A tryptophan on a helix of the target, an HTH hxlR-type domain-containing protein from Alphaproteobacteria, offers a broad ring for a binder to lean on. The structures and binding outcomes described here come from computer prediction, not from experiment.

The target's sequence is: MAAEELYDRAFFERASECSVEAWLAFLGHRWNALVLYHLAQGPKRFGGLATCLPTVTAKVLGERLAALERRGLVMRQGPERTAAYALTPAGRDLMPILNALEVWSRPLTPTAA

The starting design, a 75-residue minibinder, is: LIELIDEYFSREEILEPIRAERVPGLTEREARLEVALHLLVAALEIEKGGASPAVAARVKAQVRREFRRRREARS

In silico complex, binder last:
């Protein structure tokens, strides 16, 4: 519904404006931003995300996904056994800041080379 | 907004956490993103606290503790 989507969008916009620090502080918890980053490439099942983040245990990844779902940033598409995780509109709205951070960080390559 | 990181953190204060976060299983890009996001959150916290030296020192100590904790939890 258009009115319902407008309400949801306006709510997310106000939440972002009024609590940017709260959203960013949550994303600053380890792995949350990386999960979003990989889901921006497209929906992924749990196993696909685990492959993208091999240093993260399955237990921790599950905890991150549950937390992201509770915050309304991630949702499961297709509630069947083949369901994949995907960004909600709110999760997708955070991607410009994450992309800008990635771009900003490119000169900060402290490689051993 | 992102420029606040440069305002409150020296280059070495940025590079050290990035080196610590670069472990097997994470790409360099992923390590940079993790650190950049955390430092942005920290910079915003300093800015909101009036950017006093006491607030900045407290927030920087929290950042150092967090990346130490992350490194130890991985090993």

That tryptophan is the target's Trp104, and the binder's first three helices all touch it. Each round makes one mutation in the working design, the best so far.

What happens when Ile2, in the binder's first helix, becomes threonine? The predicted effect of Ile2Thr is negative. Isoleucine rests against the target's Ala100, Leu101 and Trp104, while threonine keeps only the latter two. A shorter, partly polar side chain probably covers this hydrophobic patch less well, so Ile2 stays.

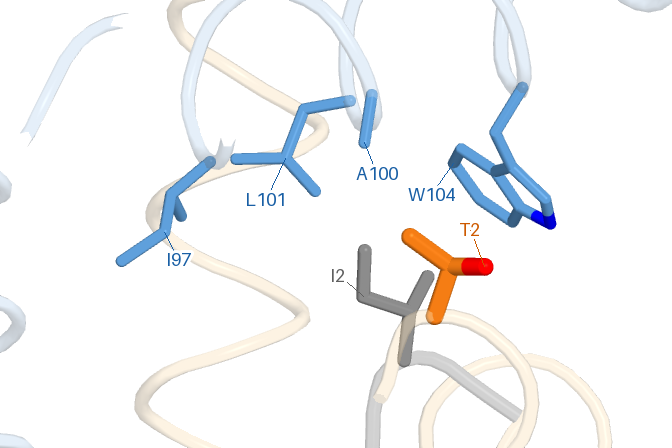
Ile2Thr near the target's Ala100, Leu101 and Trp104, with the old side chain gray, the new one orange and target residues blue. In every panel, a dashed line is a polar contact in that particular model; a bond that most other predictions lack is treated as absent in the text.

What does Ile18Pro do in the second helix? It gives a far poorer predicted binder. Ile18 lies against the target's Leu108, but with proline the complex cannot be modelled reliably. Proline lacks the backbone NH that a helix uses for hydrogen bonding, and this one directly follows the binder's Pro17, so it may distort the helix.

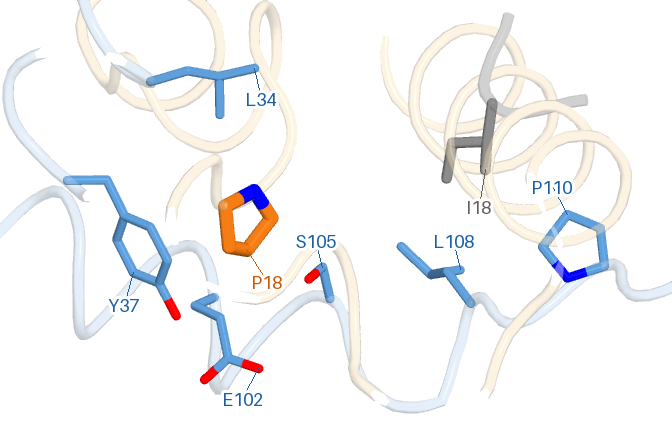
Ile18Pro, laid onto the earlier design's pose, near the target's Leu108 and Pro110.

How does Leu33Met fare in the third helix? The variant is a poorer predicted binder. Leucine nestles against the target's Leu34, Tyr37 and Leu98, whereas the methionine version finds no dependable placement. Both side chains are hydrophobic, which suggests that leucine's compact, branched shape matters here.

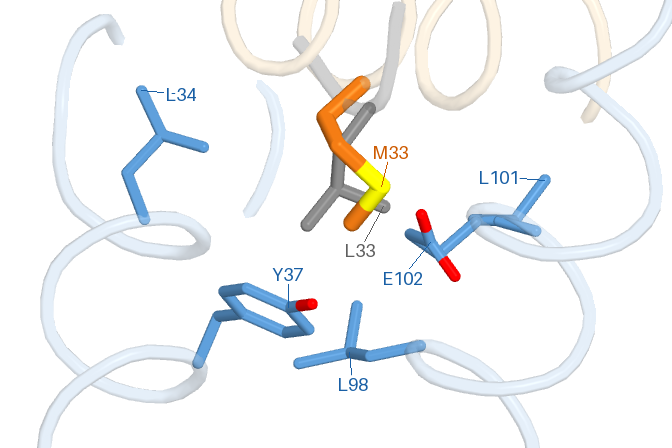
Leu33Met with the target's Leu34, Tyr37 and Leu98.

What comes of reversing a charge in the same helix with Glu28Lys? The predicted effect is negative. Glutamate touches the target's Thr109 and hydrogen bonds to it, while lysine makes no lasting contact. The binder's Arg32 picks up a hydrogen bond to Thr109, apparently without making up the difference. Lysine's inability to accept a hydrogen bond may be the drawback.

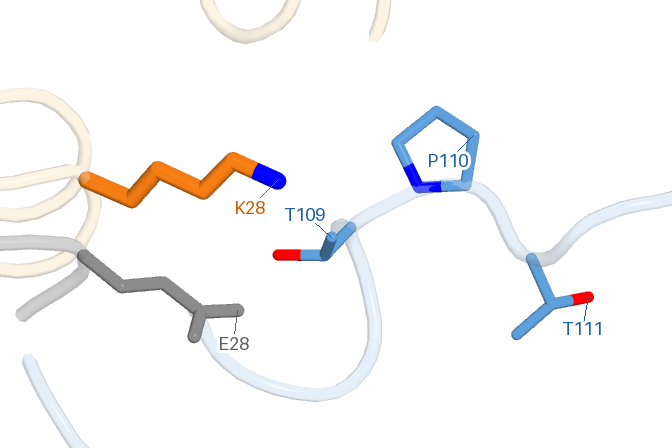
Glu28Lys beside the target's Thr109, Pro110 and Thr111.

And Ala36Met, further along the third helix? This makes a poorer predicted binder. Alanine sits against the target's Leu101 and Trp104, and methionine extends to Ser105 and Leu108 as well. However, the binder's Ile14 loses Trp104 and its Ile18 loses Leu108. The longer side chain seems to displace the second helix from surface it already covers.

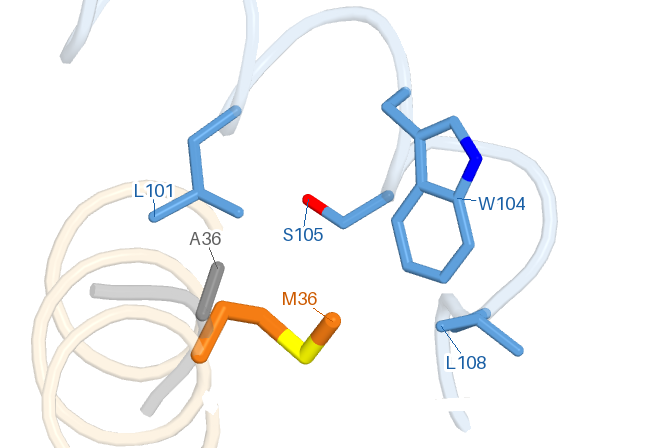
Ala36Met among the target's Leu101, Trp104, Ser105 and Leu108.

What does Leu37Val do at the next position? Its predicted effect is positive, and it enters the working design. Leucine contacts the target's Leu27, Gly28 and Leu101; valine keeps Leu27 and trades the others for Ala33. Nearby, the binder's Leu33 gains the target's Glu102, and its Glu34 gains the target's Arg30 while losing Leu34. A smaller hydrophobic residue may let the helix settle more comfortably.

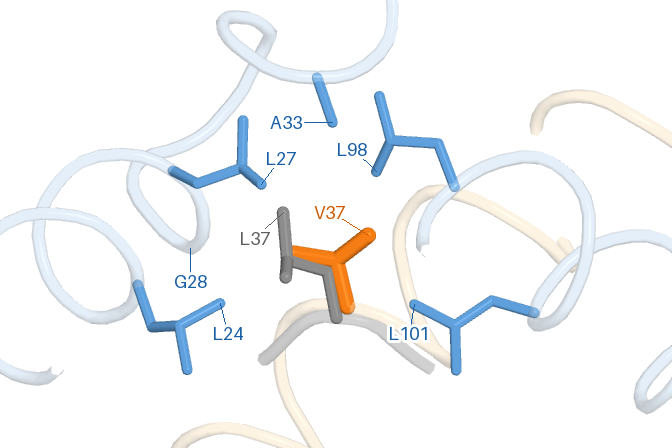
Leu37Val with the target's Leu27, Gly28, Ala33 and Leu101.

How does Ala43Ser, later in that helix, turn out? It is a much poorer predicted binder. Ala43 has no persistent contact with the target, yet the serine variant yields no trustworthy complex, so contacts do not explain the result. Serine is more polar and less suited to helices, and might unsettle the binder's own fold.

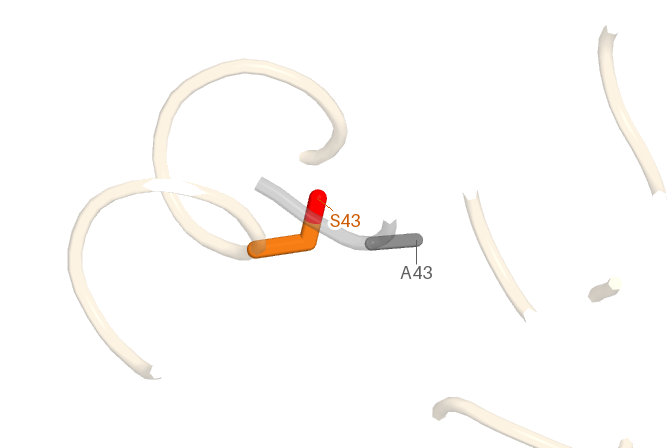
Ala43Ser, with no target residue close enough to be drawn.

What about exchanging one ring for another with His38Tyr? The result is a better predicted binder, and Tyr38 joins Val37 in the working design. From the third helix, histidine only grazes the target's Gly28, whereas tyrosine lies against it. The binder's Glu34 also regains the target's Leu34. Glycine has no side chain, so it plausibly leaves a flat spot that the larger ring can cover.

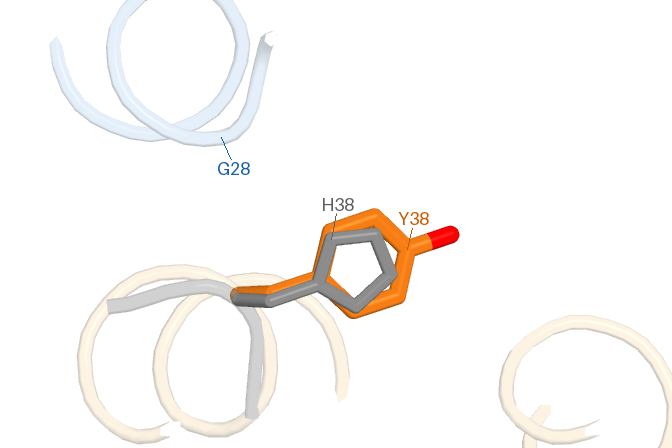
His38Tyr next to the target's Gly28.

What does Lys48Arg do at the end of the third helix? The predicted effect is neutral, and lysine is retained. Either residue touches the target's Glu21 and forms a salt bridge with it. The positive charge is preserved, and arginine's broader tip appears to add nothing.

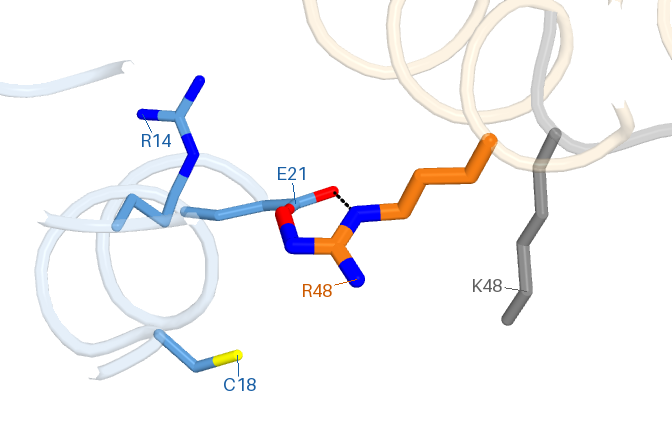
Lys48Arg with the target's Arg14, Cys18 and Glu21.

How does the design respond to Glu30Met, early in that helix? The predicted effect is strongly negative. Glutamate rests on the target's Leu34 and hydrogen bonds to the target's His38, and with methionine the binder's position becomes uncertain. Methionine could supply nonpolar contact but cannot match a carboxylate as a partner for histidine, which is the likely problem.

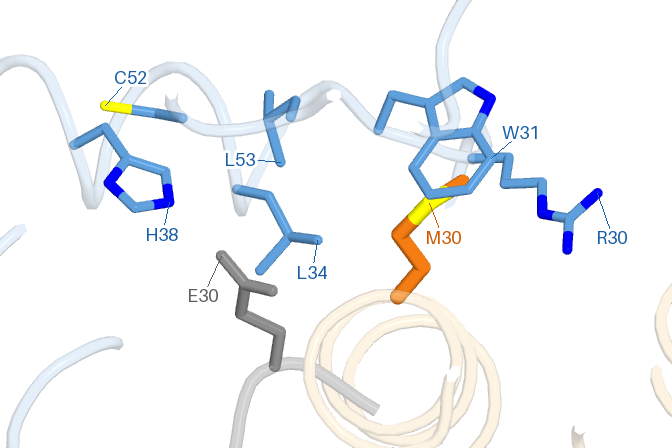
Glu30Met, laid onto the earlier design's pose, near the target's Leu34 and His38.

What follows from Leu26Tyr, in the loop before the third helix? The variant is a far poorer predicted binder. Leucine contacts the target's Trp31 and Thr55, while tyrosine keeps Trp31 and swaps Thr55 for Leu34. Backbone hydrogen bonds also disappear between the binder's Pro24 and Thr55, and between the binder's Arg70 and the target's Arg30. The bulky ring probably pushes the loop out of place.

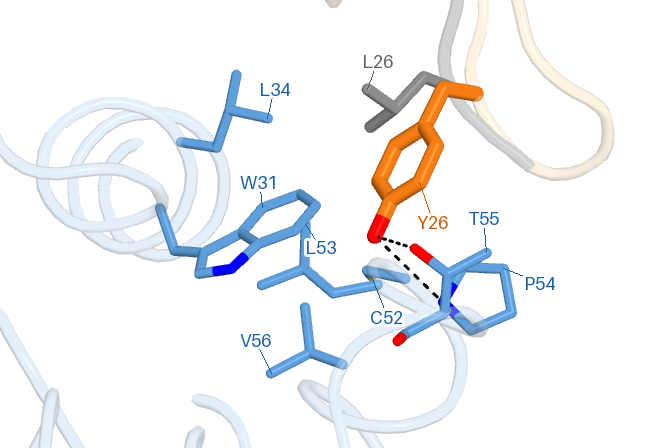
Leu26Tyr among the target's Trp31, Leu34 and Thr55.

What is the effect of Arg32Leu, back in the third helix? It is predicted to be strongly negative. Arginine forms a salt bridge with the target's Glu102, hydrogen bonds to the side chain and backbone of Ser105, and leans on Ser105 and Leu108. Leucine merely touches Ser105. The binder's Ile14 and Leu15 also lose Leu108, suggesting that arginine's polar network helps hold the second helix against the target.

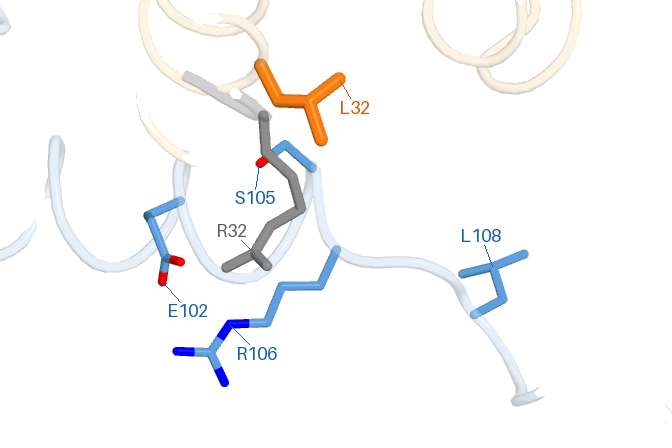
Arg32Leu with the target's Glu102, Ser105 and Leu108.

How does Leu1Met play out at the binder's N-terminus? It yields a better predicted binder and is carried forward with Val37 and Tyr38. Leucine just brushes the target's Ile97, and methionine just brushes the target's Leu24. A flexible side chain may suit this hydrophobic edge, but such faint contacts do not account for the gain.

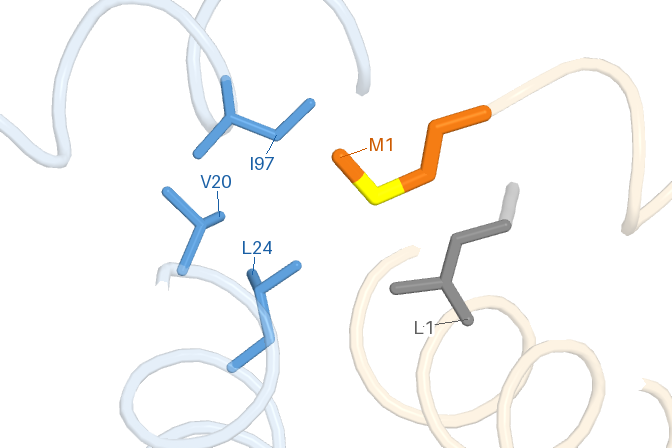
Leu1Met near the target's Val20, Leu24 and Ile97.

What does Val23Leu do in the loop after the second helix? Here the predicted effect is negative. Valine skims the target's Arg30 and Thr55, and leucine skims only Arg30. The binder's Leu26 also loses Thr55, and its Glu34 no longer rests against the target's Arg30 and Trp31. The extra bulk may act mainly by shifting its neighbours.

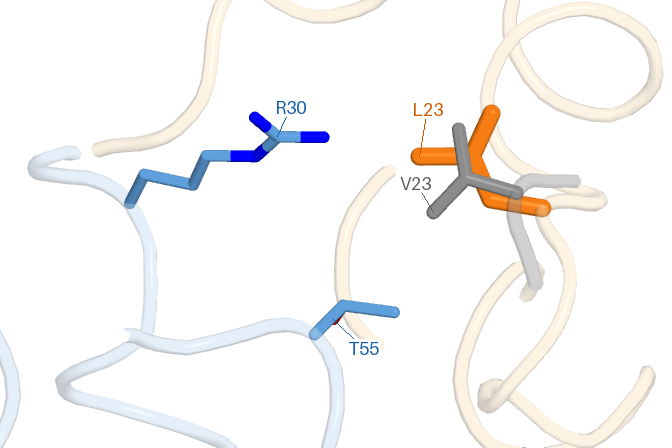
Val23Leu beside the target's Arg30 and Thr55.

And Gly25Arg, in the same loop? This produces a much poorer predicted binder. Glycine lightly touches the target's Pro54 and Thr55, whereas arginine finds no stable partner. The binder's Leu26 again loses Thr55, and its Arg29 comes near the target's Arg106, a like charge. The loop may rely on a backbone turn that glycine adopts more easily than other residues.

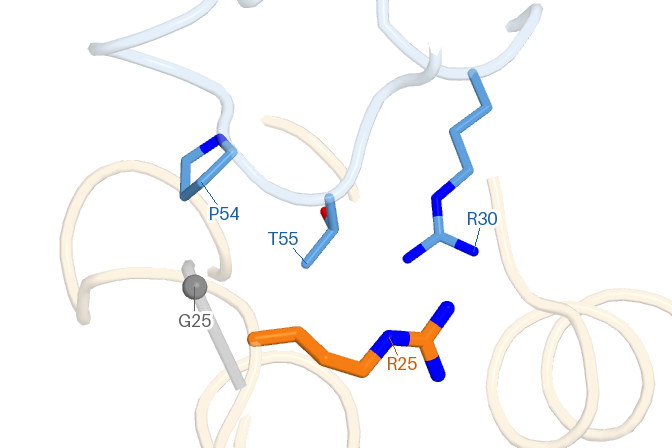
Gly25Arg near the target's Arg30, Pro54 and Thr55.

What happens with Leu33Asn in the third helix? The predicted effect is negative, and large. In the working design, Leu33 contacts the target's Leu34, Tyr37 and Glu102, but the asparagine variant cannot be placed with any certainty. Asparagine roughly shares leucine's branching but is polar, while methionine is hydrophobic but unbranched. Together they suggest that this spot needs both leucine's shape and its nonpolar surface.

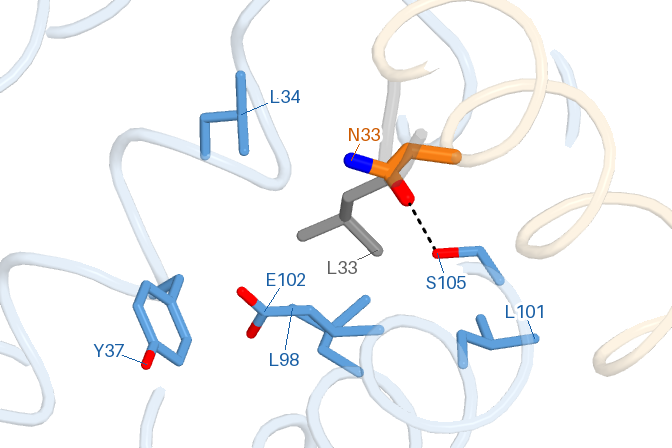
Leu33Asn with the target's Leu34, Tyr37, Leu98 and Glu102.

The best design overall carries Leu1Met, Leu37Val and His38Tyr. It is a far better predicted binder than the starting design, and its interface is modelled with confidence.

Its sequence is: MIELIDEYFSREEILEPIRAERVPGLTEREARLEVAVYLLVAALEIEKGGASPAVAARVKAQVRREFRRRREARS

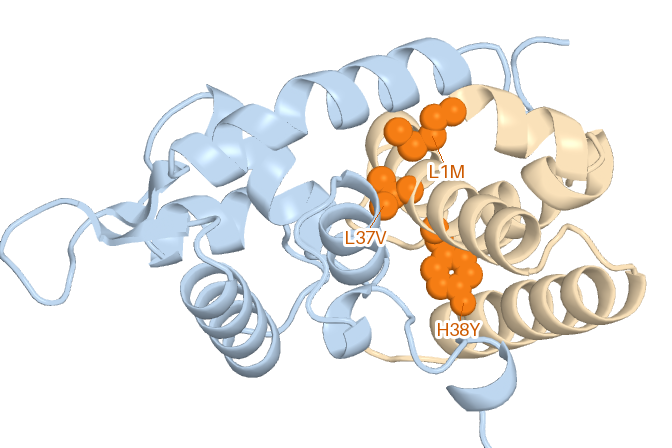
The whole final complex, with the target pale blue, the binder pale orange and the side chains that differ from the start as orange spheres.

So what does this target want from a binder? The predictions favor hydrophobic cover for its Leu101, Trp104 and Leu108, supplied by the binder's Ile2, Ile14, Ile18 and a small Ala36. Along the binder's third helix, they favor leucine at 33, compact valine at 37 and tyrosine at 38 over the target's Gly28. Polar partners belong alongside: the binder's Arg32 for the target's Glu102 and Ser105, and its Glu30 for the target's His38. Glutamate is preferred to lysine at binder position 28, methionine to leucine at 1, and lysine and arginine serve equally at 48.

The predictions also favor keeping the binder's Val23, Gly25 and Leu26 where its loop meets the target's Trp31 and Thr55. They argue against added bulk in that loop or at 36, nonpolar replacements at 30 and 32, polar ones at 2, 33 and 43, and proline at 18. A side chain that touches more of the target can still make a poorer predicted binder when its neighbours lose their contacts.